Nanobody variants against a yeast CSN8/PSMD8/EIF3K domain protein

The target was a CSN8/PSMD8/EIF3K domain-containing protein from Phaffomycetaceae, possibly just one domain of it. The binder was a 122-residue nanobody.

Target sequence: MSTNTLVDRPSQRPDVIDEILTSLKRYDVSVIKDLEDYLFDQYENDYSDLNSNLALLKLYELSDETSVERQDSTLKILIKGLIQFTNSDFTLYLHLLPPYIFTTTNEYTTKIQGLVSLYELLISNKFDQFLAKNKELSLVDDHSVKLIEQTFLSNKNSKFIMSEAVSEEVSVTRLSKVVGQLLQN

Starting nanobody: QVQLQESGGGLVQAGGSLRLSCAAAGRPLILYAIGWFRQAPGKEREFVGTMIWITGTTYYADSVKGRFIISRDNAKNTVYLQMNSLKPEDTAVYYCAAGHRSLSSRGRKIYWGQGTQVTVSS

A model of the two together, with the target as the first chain:
Amino acid sequence: MSTNTLVDRPSQRPDVIDEILTSLKRYDVSVIKDLEDYLFDQYENDYSDLNSNLALLKLYELSDETSVERQDSTLKILIKGLIQFTNSDFTLYLHLLPPYIFTTTNEYTTKIQGLVSLYELLISNKFDQFLAKNKELSLVDDHSVKLIEQTFLSNKNSKFIMSEAVSEEVSVTRLSKVVGQLLQN
Amino acid sequence: QVQLQESGGGLVQAGGSLRLSCAAAGRPLILYAIGWFRQAPGKEREFVGTMIWITGTTYYADSVKGRFIISRDNAKNTVYLQMNSLKPEDTAVYYCAAGHRSLSSRGRKIYWGQGTQVTVSS
């Protein structure tokens, strides 16, 4: 077993989920329900598992599923990405969304667009505007907002202390183009 | 983790309307599918309807479809059951429930409210 798997694994990930993610089972649509159940556990226990959430979104893409279950999971995964807005989670999740998200206007795609607008405020260091916008949109629950605030405060302190650490420029530029198209710029 | 409290039950004449509320505390309803169930005396608890909170999608039992409407108030963390064109057979204790989206999945805990009595007189 590779030690890289242990570095990427949150301590709360059950062994059965780890077996899925480290094997060819992760490409098998039969595990969708297991990963959806695991997303619920991530919410109940206030943690995020990037690799599992990416695997679930990839399975939806491969199955071309358009179910209410896909919509429910996708919105929840994006909110997990907002809680970790200081890393690349949210933008990686957006990359796996189907094309109609960017070209269609309905109740679901409007919620996605709202979450993107909230994300843009967070990465622009505009937490007060994030709070005001979310009060208007009512997309992110109070508990998740508290977790986002904790991330915001930790990131602000980190930037102050770590001053000039070279940061890798994650594919923000490529995803900024996608986000601009989603928002109709 | 989530605590649910129903309110709004009571006595109503056949053909009348009543609105039930289900307020949640402890955890936000975004995590859950919210279901309404009812139990008449001597009968098993029966599904009435459900809502996936985050999408707003609803599904109803055939016996109430078109008469009952589930809605929500995002700011109040509250789900409603609007019951219209009530019939004596709608008489029951009504429960709200929250759980993973199927409300029956794999030994996952379902959180129940304490129930509110609805009585429809003929």
């Amino acid at each position: 077993m590779s030690t890289n798997t242990l570095v990427d694994r949150p301590s709360q990930r059950p062994d059965v989920i780890d077996e899925i993610l480290t094997s060819l089972k992760r490409y098998d649509v039969s595990v969708i329900k297991d990963l959806e159940d695991y997303l619920f556990d991530q919410y109940e226990n206030d943690y995020s598992d990037l690799n599992s959430n990416l695997a679930l979104l990839k399975l939806y893409e491969l199955s071309d599923e358009t179910s209410v279950e896909r919509q429910d999971s996708t919105l929840k995964i994006l909110i997990k990405g907002l809680i970790q807005f200081t890393n690349s989670d949210f933008t990686l999740y957006l990359h796996l969304l189907p094309p109609y998200i960017f070209t269609t206007t309905n109740e679901y795609t409007t919620k996605i667009q709202g979450l993107v607008s909230l994300y843009e405020l967070l990465i622009s260091n505009k937490f007060d505007q994030f709070l005001a916008k979310n009060k208007e949109l009512s997309l992110v629950d109070d508990h998740s907002v508290k977790l986002i605030e904790q991330t915001f405060l930790s990131n602000k302190n980190s930037k102050f202390i770590m001053s000039e650490a070279v940061s890798e420029e994650v594919s923000v530029t490529r995803l900024s183009k996608v986000v601009g198209q989603l928002l109709q710029n | 983790q989530v605590q649910l409290q129903e309110s709004g039950g009571g006595l109503v004449q056949a053909g009348g309307s009543l609105r039930l509320s289900c307020a949640a505390a402890g955890r936000p309803l975004i995590l859950y599918a919210i279901g309404w169930f009812r139990q008449a005396p001597g009968k098993e608890r029966e599904f009435v309807g459900t809502m996936i909170w985050i999408t707003g999608t609803t599904y109803y039992a055939d016996s109430v479809k078109g008469r009952f409407i589930i809605s929500r108030d995002n700011a109040k963390n509250t789900v409603y059951l609007q019951m219209n064109s009530l019939k004596p057979e709608d008489t029951a204790v009504y429960y709200c429930a929250a759980g993973h989206r199927s409300l029956s999945s794999r030994g996952r805990k379902i959180y129940w409210g304490q129930g509110t009595q609805v009585t429809v007189s003929s």

The site was mostly helical and rich in acidic residues. It spanned the target's Glu36–Asp46 and Val68–Ile79 stretches, along with Lys111 and the region around Asp141 and His143. Numbering ran sequentially along each chain, not by an antibody scheme.

All structures and outcomes here were computed predictions, not laboratory measurements. Each variant was built on and compared with the best design so far, called the template. Mutations always refer to the nanobody.

1. Looked at L31P in CDR1, and the predicted call was enhanced binding. Leucine had rested against the target's Tyr43, with a backbone hydrogen bond to Lys76. Proline kept both and also reached Phe40, perhaps because its compact ring suited this aromatic surface. The nanobody's Ile30 gained contact with Tyr43, while its Arg27 lost a hydrogen bond to the target's His143. L31P entered the template.

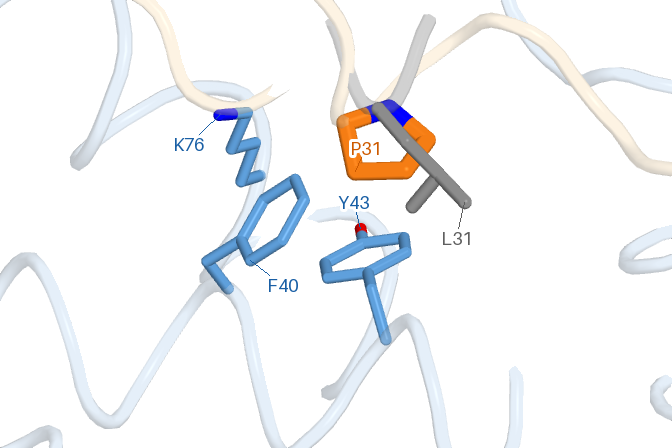
L31P beside target Phe40, Tyr43 and Lys76, with the old side chain gray, the new one orange and target residues blue. Each close-up shows one of several predicted models, with close polar atoms joined by dashes; the text goes by what most predictions agree on, which may be fewer bonds.

2. The R106K variant, in CDR3, was predicted to bind about as well as the template. Arginine had formed a salt bridge with the target's Asp37, whereas lysine found no lasting partner. That bridge apparently contributed little. The template was unchanged.

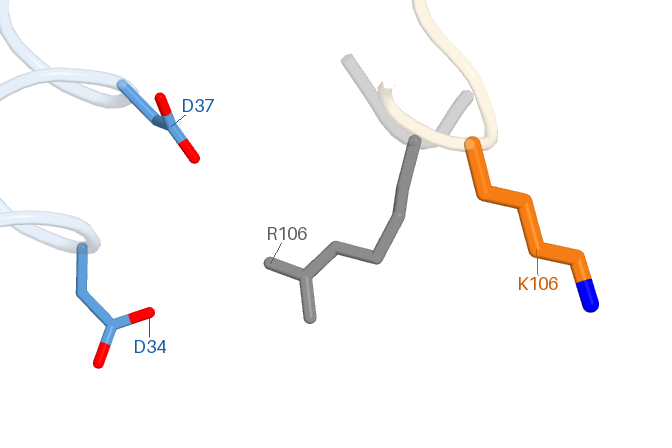
R106K with target Asp34 and Asp37.

3. The short version for G99K/R106E, both in CDR3: likely much worse binding. Gly99 had only grazed the target's Phe40, and Arg106 had paired with Asp37. The variant could not be placed reliably on the target. Lysine may have crowded the loop, or glutamate may have been repelled by the acidic surface, but neither was tested alone. Both were dropped.

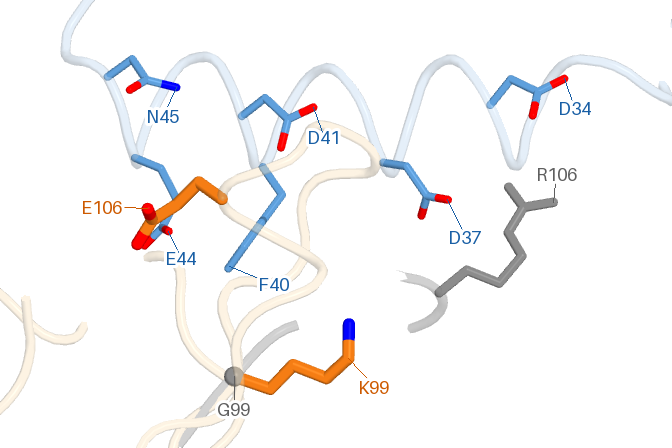
G99K/R106E laid onto the earlier pose, with target Asp34, Asp37, Phe40, Asp41, Glu44 and Asn45.

4. Per the model, T55V in CDR2 probably enhanced recognition of the target by a wide margin. Both threonine and valine lay against the target's Gln71 and Asp72. Replacing a hydroxyl with a methyl preserved the shape and may have spared the cost of burying a polar group. In the nanobody's CDR3, Arg101 gained contact with Asp72 and a hydrogen bond to Ser73, while Arg106 lost its bridge to Asp37. T55V was carried forward.

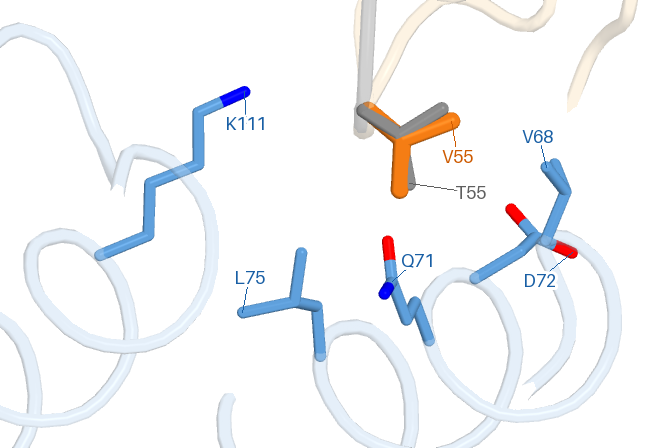
T55V with target Val68, Gln71, Asp72, Leu75 and Lys111.

5. Checked H100D in CDR3 in silico, and it looked like a downgrade. Histidine had touched the target's Phe40 and hydrogen-bonded to Asp37. Aspartate retained Phe40 but set a negative charge beside Asp37, a plausible source of repulsion. The nanobody's Arg101 also lost its recently gained contacts, and its Ile30 traded Tyr43 for Val140. His100 stayed.

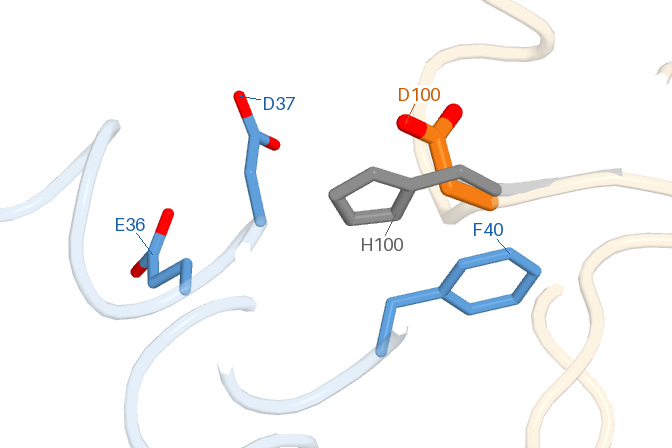
H100D with target Glu36, Asp37 and Phe40.

6. For V55P in CDR2, the predicted call was sharply reduced binding. Valine had nestled against the target's Gln71 and Asp72, but with proline no trustworthy binding arrangement emerged. Since threonine and valine both fitted here, proline's constrained backbone and missing amide hydrogen may have distorted the loop. Val55 stayed.

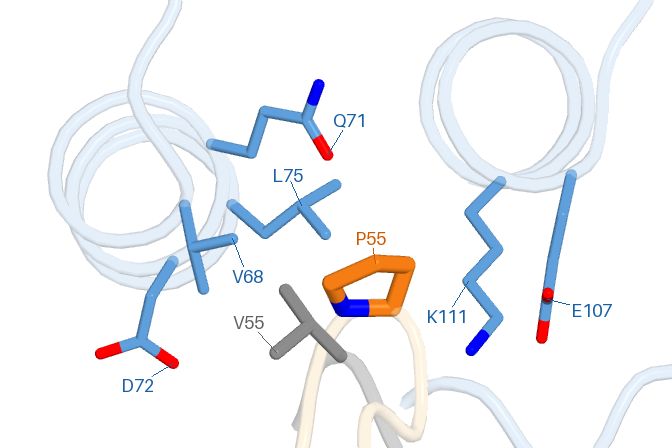
V55P with target Val68, Gln71, Asp72, Leu75, Glu107 and Lys111.

7. Set against the template, I30V/R108I was predicted to bind more weakly. In CDR1, the shorter valine kept the target's Tyr43 and Asp141 but no longer reached Ile79. In CDR3, isoleucine gave up arginine's contact with Phe40 and its salt bridges to Asp37 and Asp41. New polar contacts from the nanobody's Arg27 and Asn74 evidently did not compensate. Either mutation could have been responsible, and neither was kept.

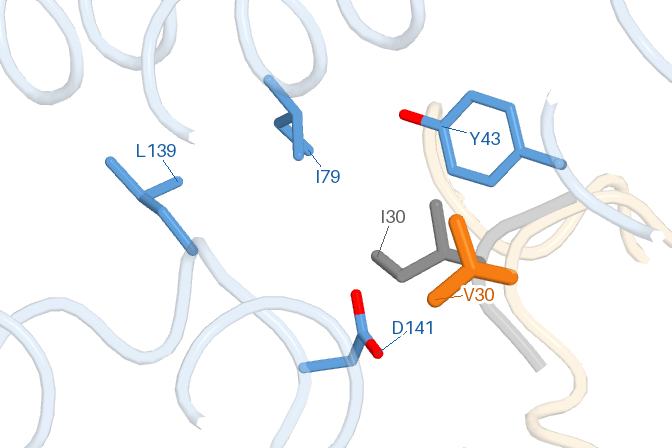
I30V with target Tyr43, Ile79, Leu139 and Asp141.

8. In short, R108Q in CDR3 likely meant worse binding. Glutamine only brushed the target's Asp37 and Phe40 and could not replace arginine's salt bridges to Asp37 and Asp41. The nanobody's Arg101 also lost its hydrogen bond to Ser73. With the isoleucine variant, this suggested that position 108 needed a long, positively charged side chain. Arg108 stayed.

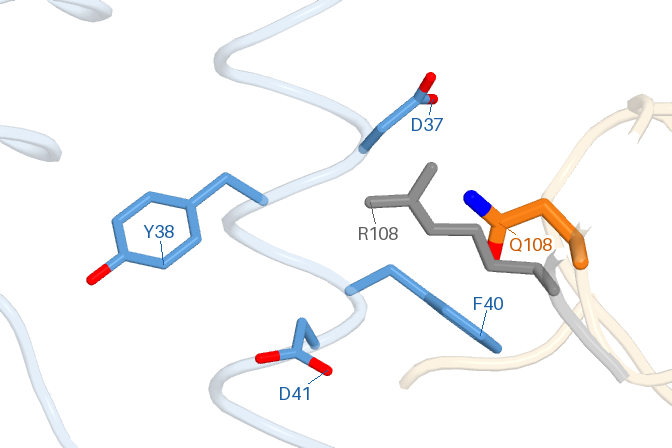
R108Q with target Asp37, Tyr38, Phe40 and Asp41.

9. According to the model, P28T/I54L probably improved recognition. In CDR1, proline had simply touched the target's Asp141 and His143, whereas threonine hydrogen-bonded to Asp141 and still met His143. In CDR2, leucine exchanged Asp72 for the more hydrophobic Ile79, keeping Leu75, Lys76 and the backbone hydrogen bond to Lys111. The nanobody's Arg27 also settled against His143. Both changes made chemical sense, but their contributions could not be separated. Both entered the template.

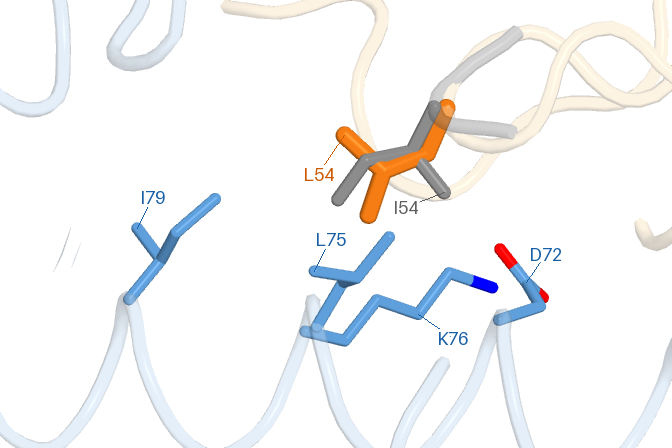
I54L with target Asp72, Leu75, Lys76 and Ile79.

10. Checked computationally, R101W in CDR3 looked like a major downgrade. Despite lying near the target's positive Lys76, arginine had formed salt bridges with Glu36 and Asp72 and a hydrogen bond with Ser73. Tryptophan managed only contact with Glu69 and a hydrogen bond to Asp72, and the nanobody moved on the target. A bulky neutral ring seemed a poor match for this acidic cluster. Arg101 stayed.

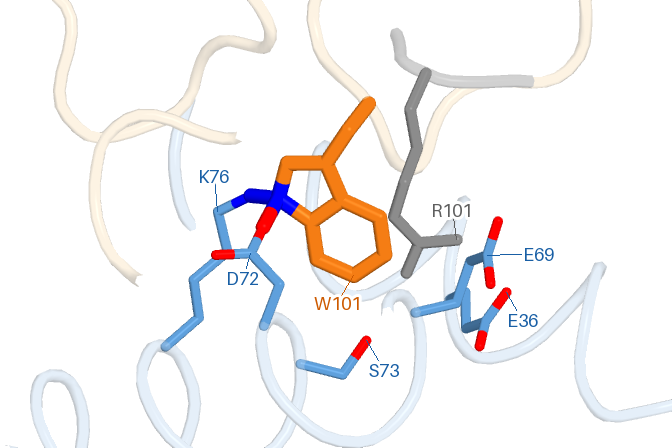
R101W with target Glu36, Glu69, Asp72, Ser73 and Lys76.

11. Looked at T28F in CDR1, and the prediction was reduced binding. Threonine's hydrogen bond to the target's Asp141 and contact with His143 disappeared, and phenylalanine met Phe40 instead as the nanobody repositioned. Its Pro31 left Tyr43 and Lys76, and its Tyr32 moved from Phe40 to Glu69. The ring was perhaps too large for a spot that had accommodated proline and threonine. Thr28 stayed.

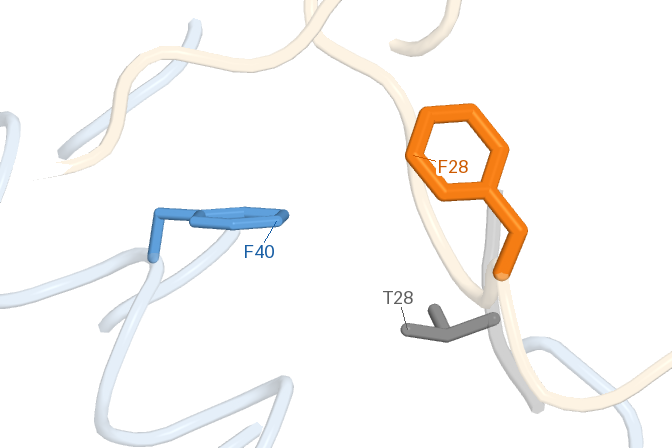
T28F with target Phe40, the old binder laid onto the new pose.

12. Relative to the template, the R27Q variant in CDR1 was expected to bind more weakly. Arginine had formed a salt bridge with the target's Asp46, hydrogen-bonded to the Glu44 backbone and leaned on His143. Glutamine sustained none of this, presumably lacking the charge and reach. The nanobody's Ser105 also lost its hydrogen bond to Asp37. Arg27 stayed.

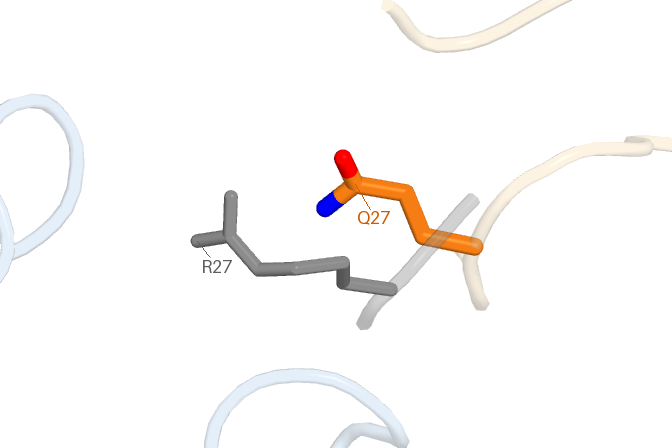
R27Q, the old binder laid onto the new pose, with no target residue close enough to draw.

13. The short version for L54F/S105T: likely worse binding. In CDR2, phenylalanine kept the target's Leu75 and Ile79 and the backbone bond to Lys111, but lost Lys76. In CDR3, serine's hydrogen bond to Asp37 gave way to threonine's glancing contact with Lys33 and Asp37. Extra bulk at either position could have been the cause. Both were dropped.

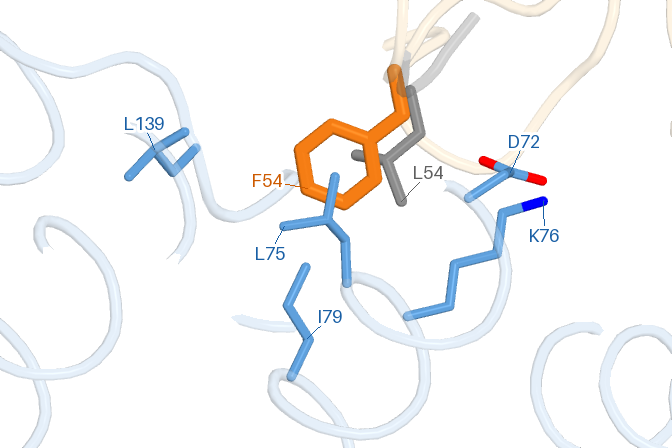
L54F with target Asp72, Leu75, Lys76, Ile79 and Leu139.

14. Per the model, T28I/Y111R probably impaired recognition severely. In CDR1, isoleucine lacked threonine's hydroxyl for bonding to the target's Asp141 and only skimmed His143. In CDR3, Tyr111 had lightly touched Glu44, and arginine made no persistent contact. The nanobody's Ser105 and Arg108 also lost interactions with Asp37. The penalty could not be assigned to one mutation, and neither was kept.

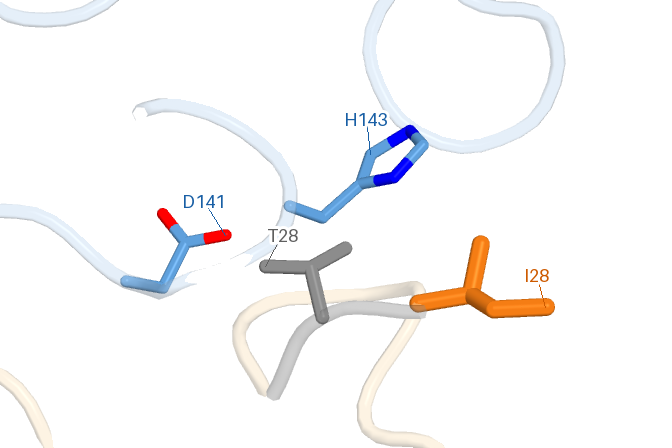
T28I with target Asp141 and His143.

15. In silico, S105F in CDR3 looked like a steep downgrade. Serine had hydrogen-bonded to the target's Asp37, while phenylalanine did not stay engaged with anything. The nanobody's Arg108 also came away from Phe40. As threonine had missed that bond too, the position seemed to suit a very small polar side chain. Ser105 stayed.

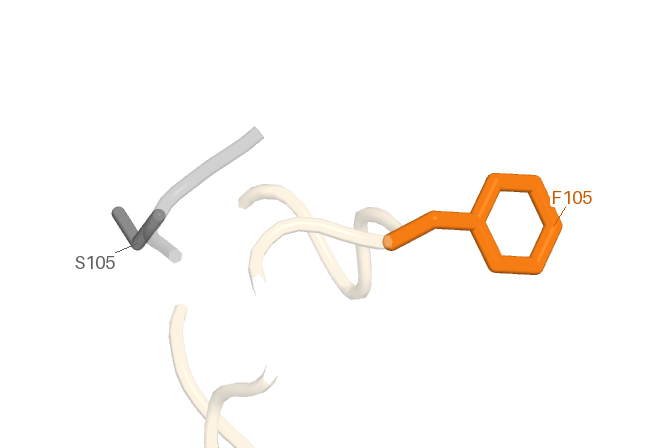
S105F, the old binder laid onto the new pose, with no target residue close enough to draw.

16. For I30F in CDR1, the predicted call was reduced binding. Phenylalanine touched the target's Tyr43, Ile79 and Asp141, just as isoleucine had, so its own contacts did not explain the result. The nanobody's Thr28 gained packing against Asp141, but its Leu54 lost Ile79, possibly displaced by the larger ring. Ile30 stayed.

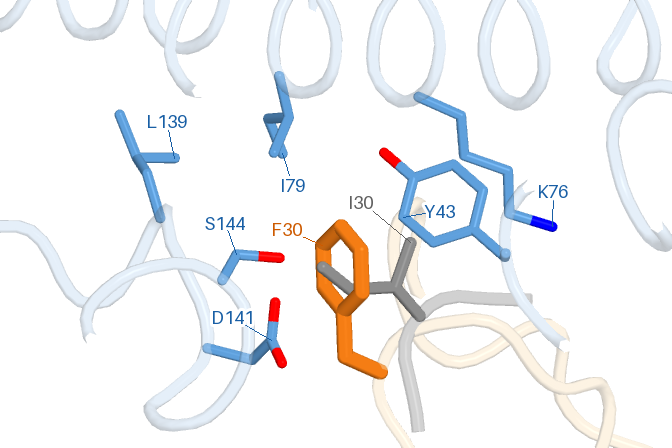
I30F with target Tyr43, Lys76, Ile79, Leu139, Asp141 and Ser144.

17. Compared with the template, R27Y in CDR1 was predicted to bind far more weakly. Tyrosine held none of arginine's contacts with the target's Glu44, Asp46 and His143. The nanobody repositioned much as with T28F, its Pro31 leaving Tyr43 and Lys76 and its Tyr32 swapping Phe40 for Glu69. Together with R27Q, this suggested that arginine's charge and reach helped anchor the loop. Arg27 stayed.

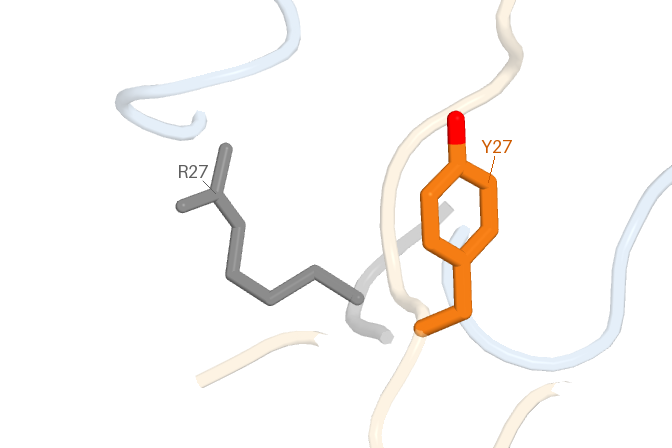
R27Y, the old binder laid onto the new pose, with no target residue close enough to draw.

The best design was variant 9, carrying P28T/L31P/I54L/T55V. It was predicted to bind far better than the starting nanobody, with a confidently modelled interface.

Final nanobody: QVQLQESGGGLVQAGGSLRLSCAAAGRTLIPYAIGWFRQAPGKEREFVGTMIWLVGTTYYADSVKGRFIISRDNAKNTVYLQMNSLKPEDTAVYYCAAGHRSLSSRGRKIYWGQGTQVTVSS

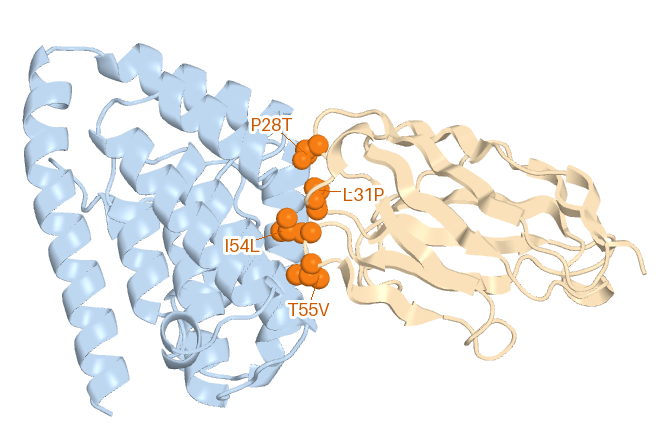
The final complex, with the target pale blue, the binder pale orange and side chains that differ from the start as orange spheres.

The predictions favored arginines facing the target's acidic patches: nanobody Arg27 at Asp46, Arg101 at Glu36 and Asp72, and Arg108 at Asp41. The bridge from Arg106 appeared dispensable. They also favored hydrogen-bond donors, with nanobody His100 and the small Ser105 at target Asp37, and Thr28 at Asp141.

Between these polar anchors, the predictions favored modestly sized nonpolar side chains. Nanobody Ile30 and Pro31 covered the target's Tyr43, Phe40 and Ile79, Leu54 met Leu75 and Ile79, and Val55 lay against Gln71 and Asp72. The evidence for Thr28 and Leu54 as improvements came only as a pair.

The predictions argued against neutral replacements for the anchoring arginines, a negative charge beside target Asp37, and proline at nanobody position 55. They also disfavored new aromatic rings at positions 27, 28, 30, 101 and 105, and possibly at 54.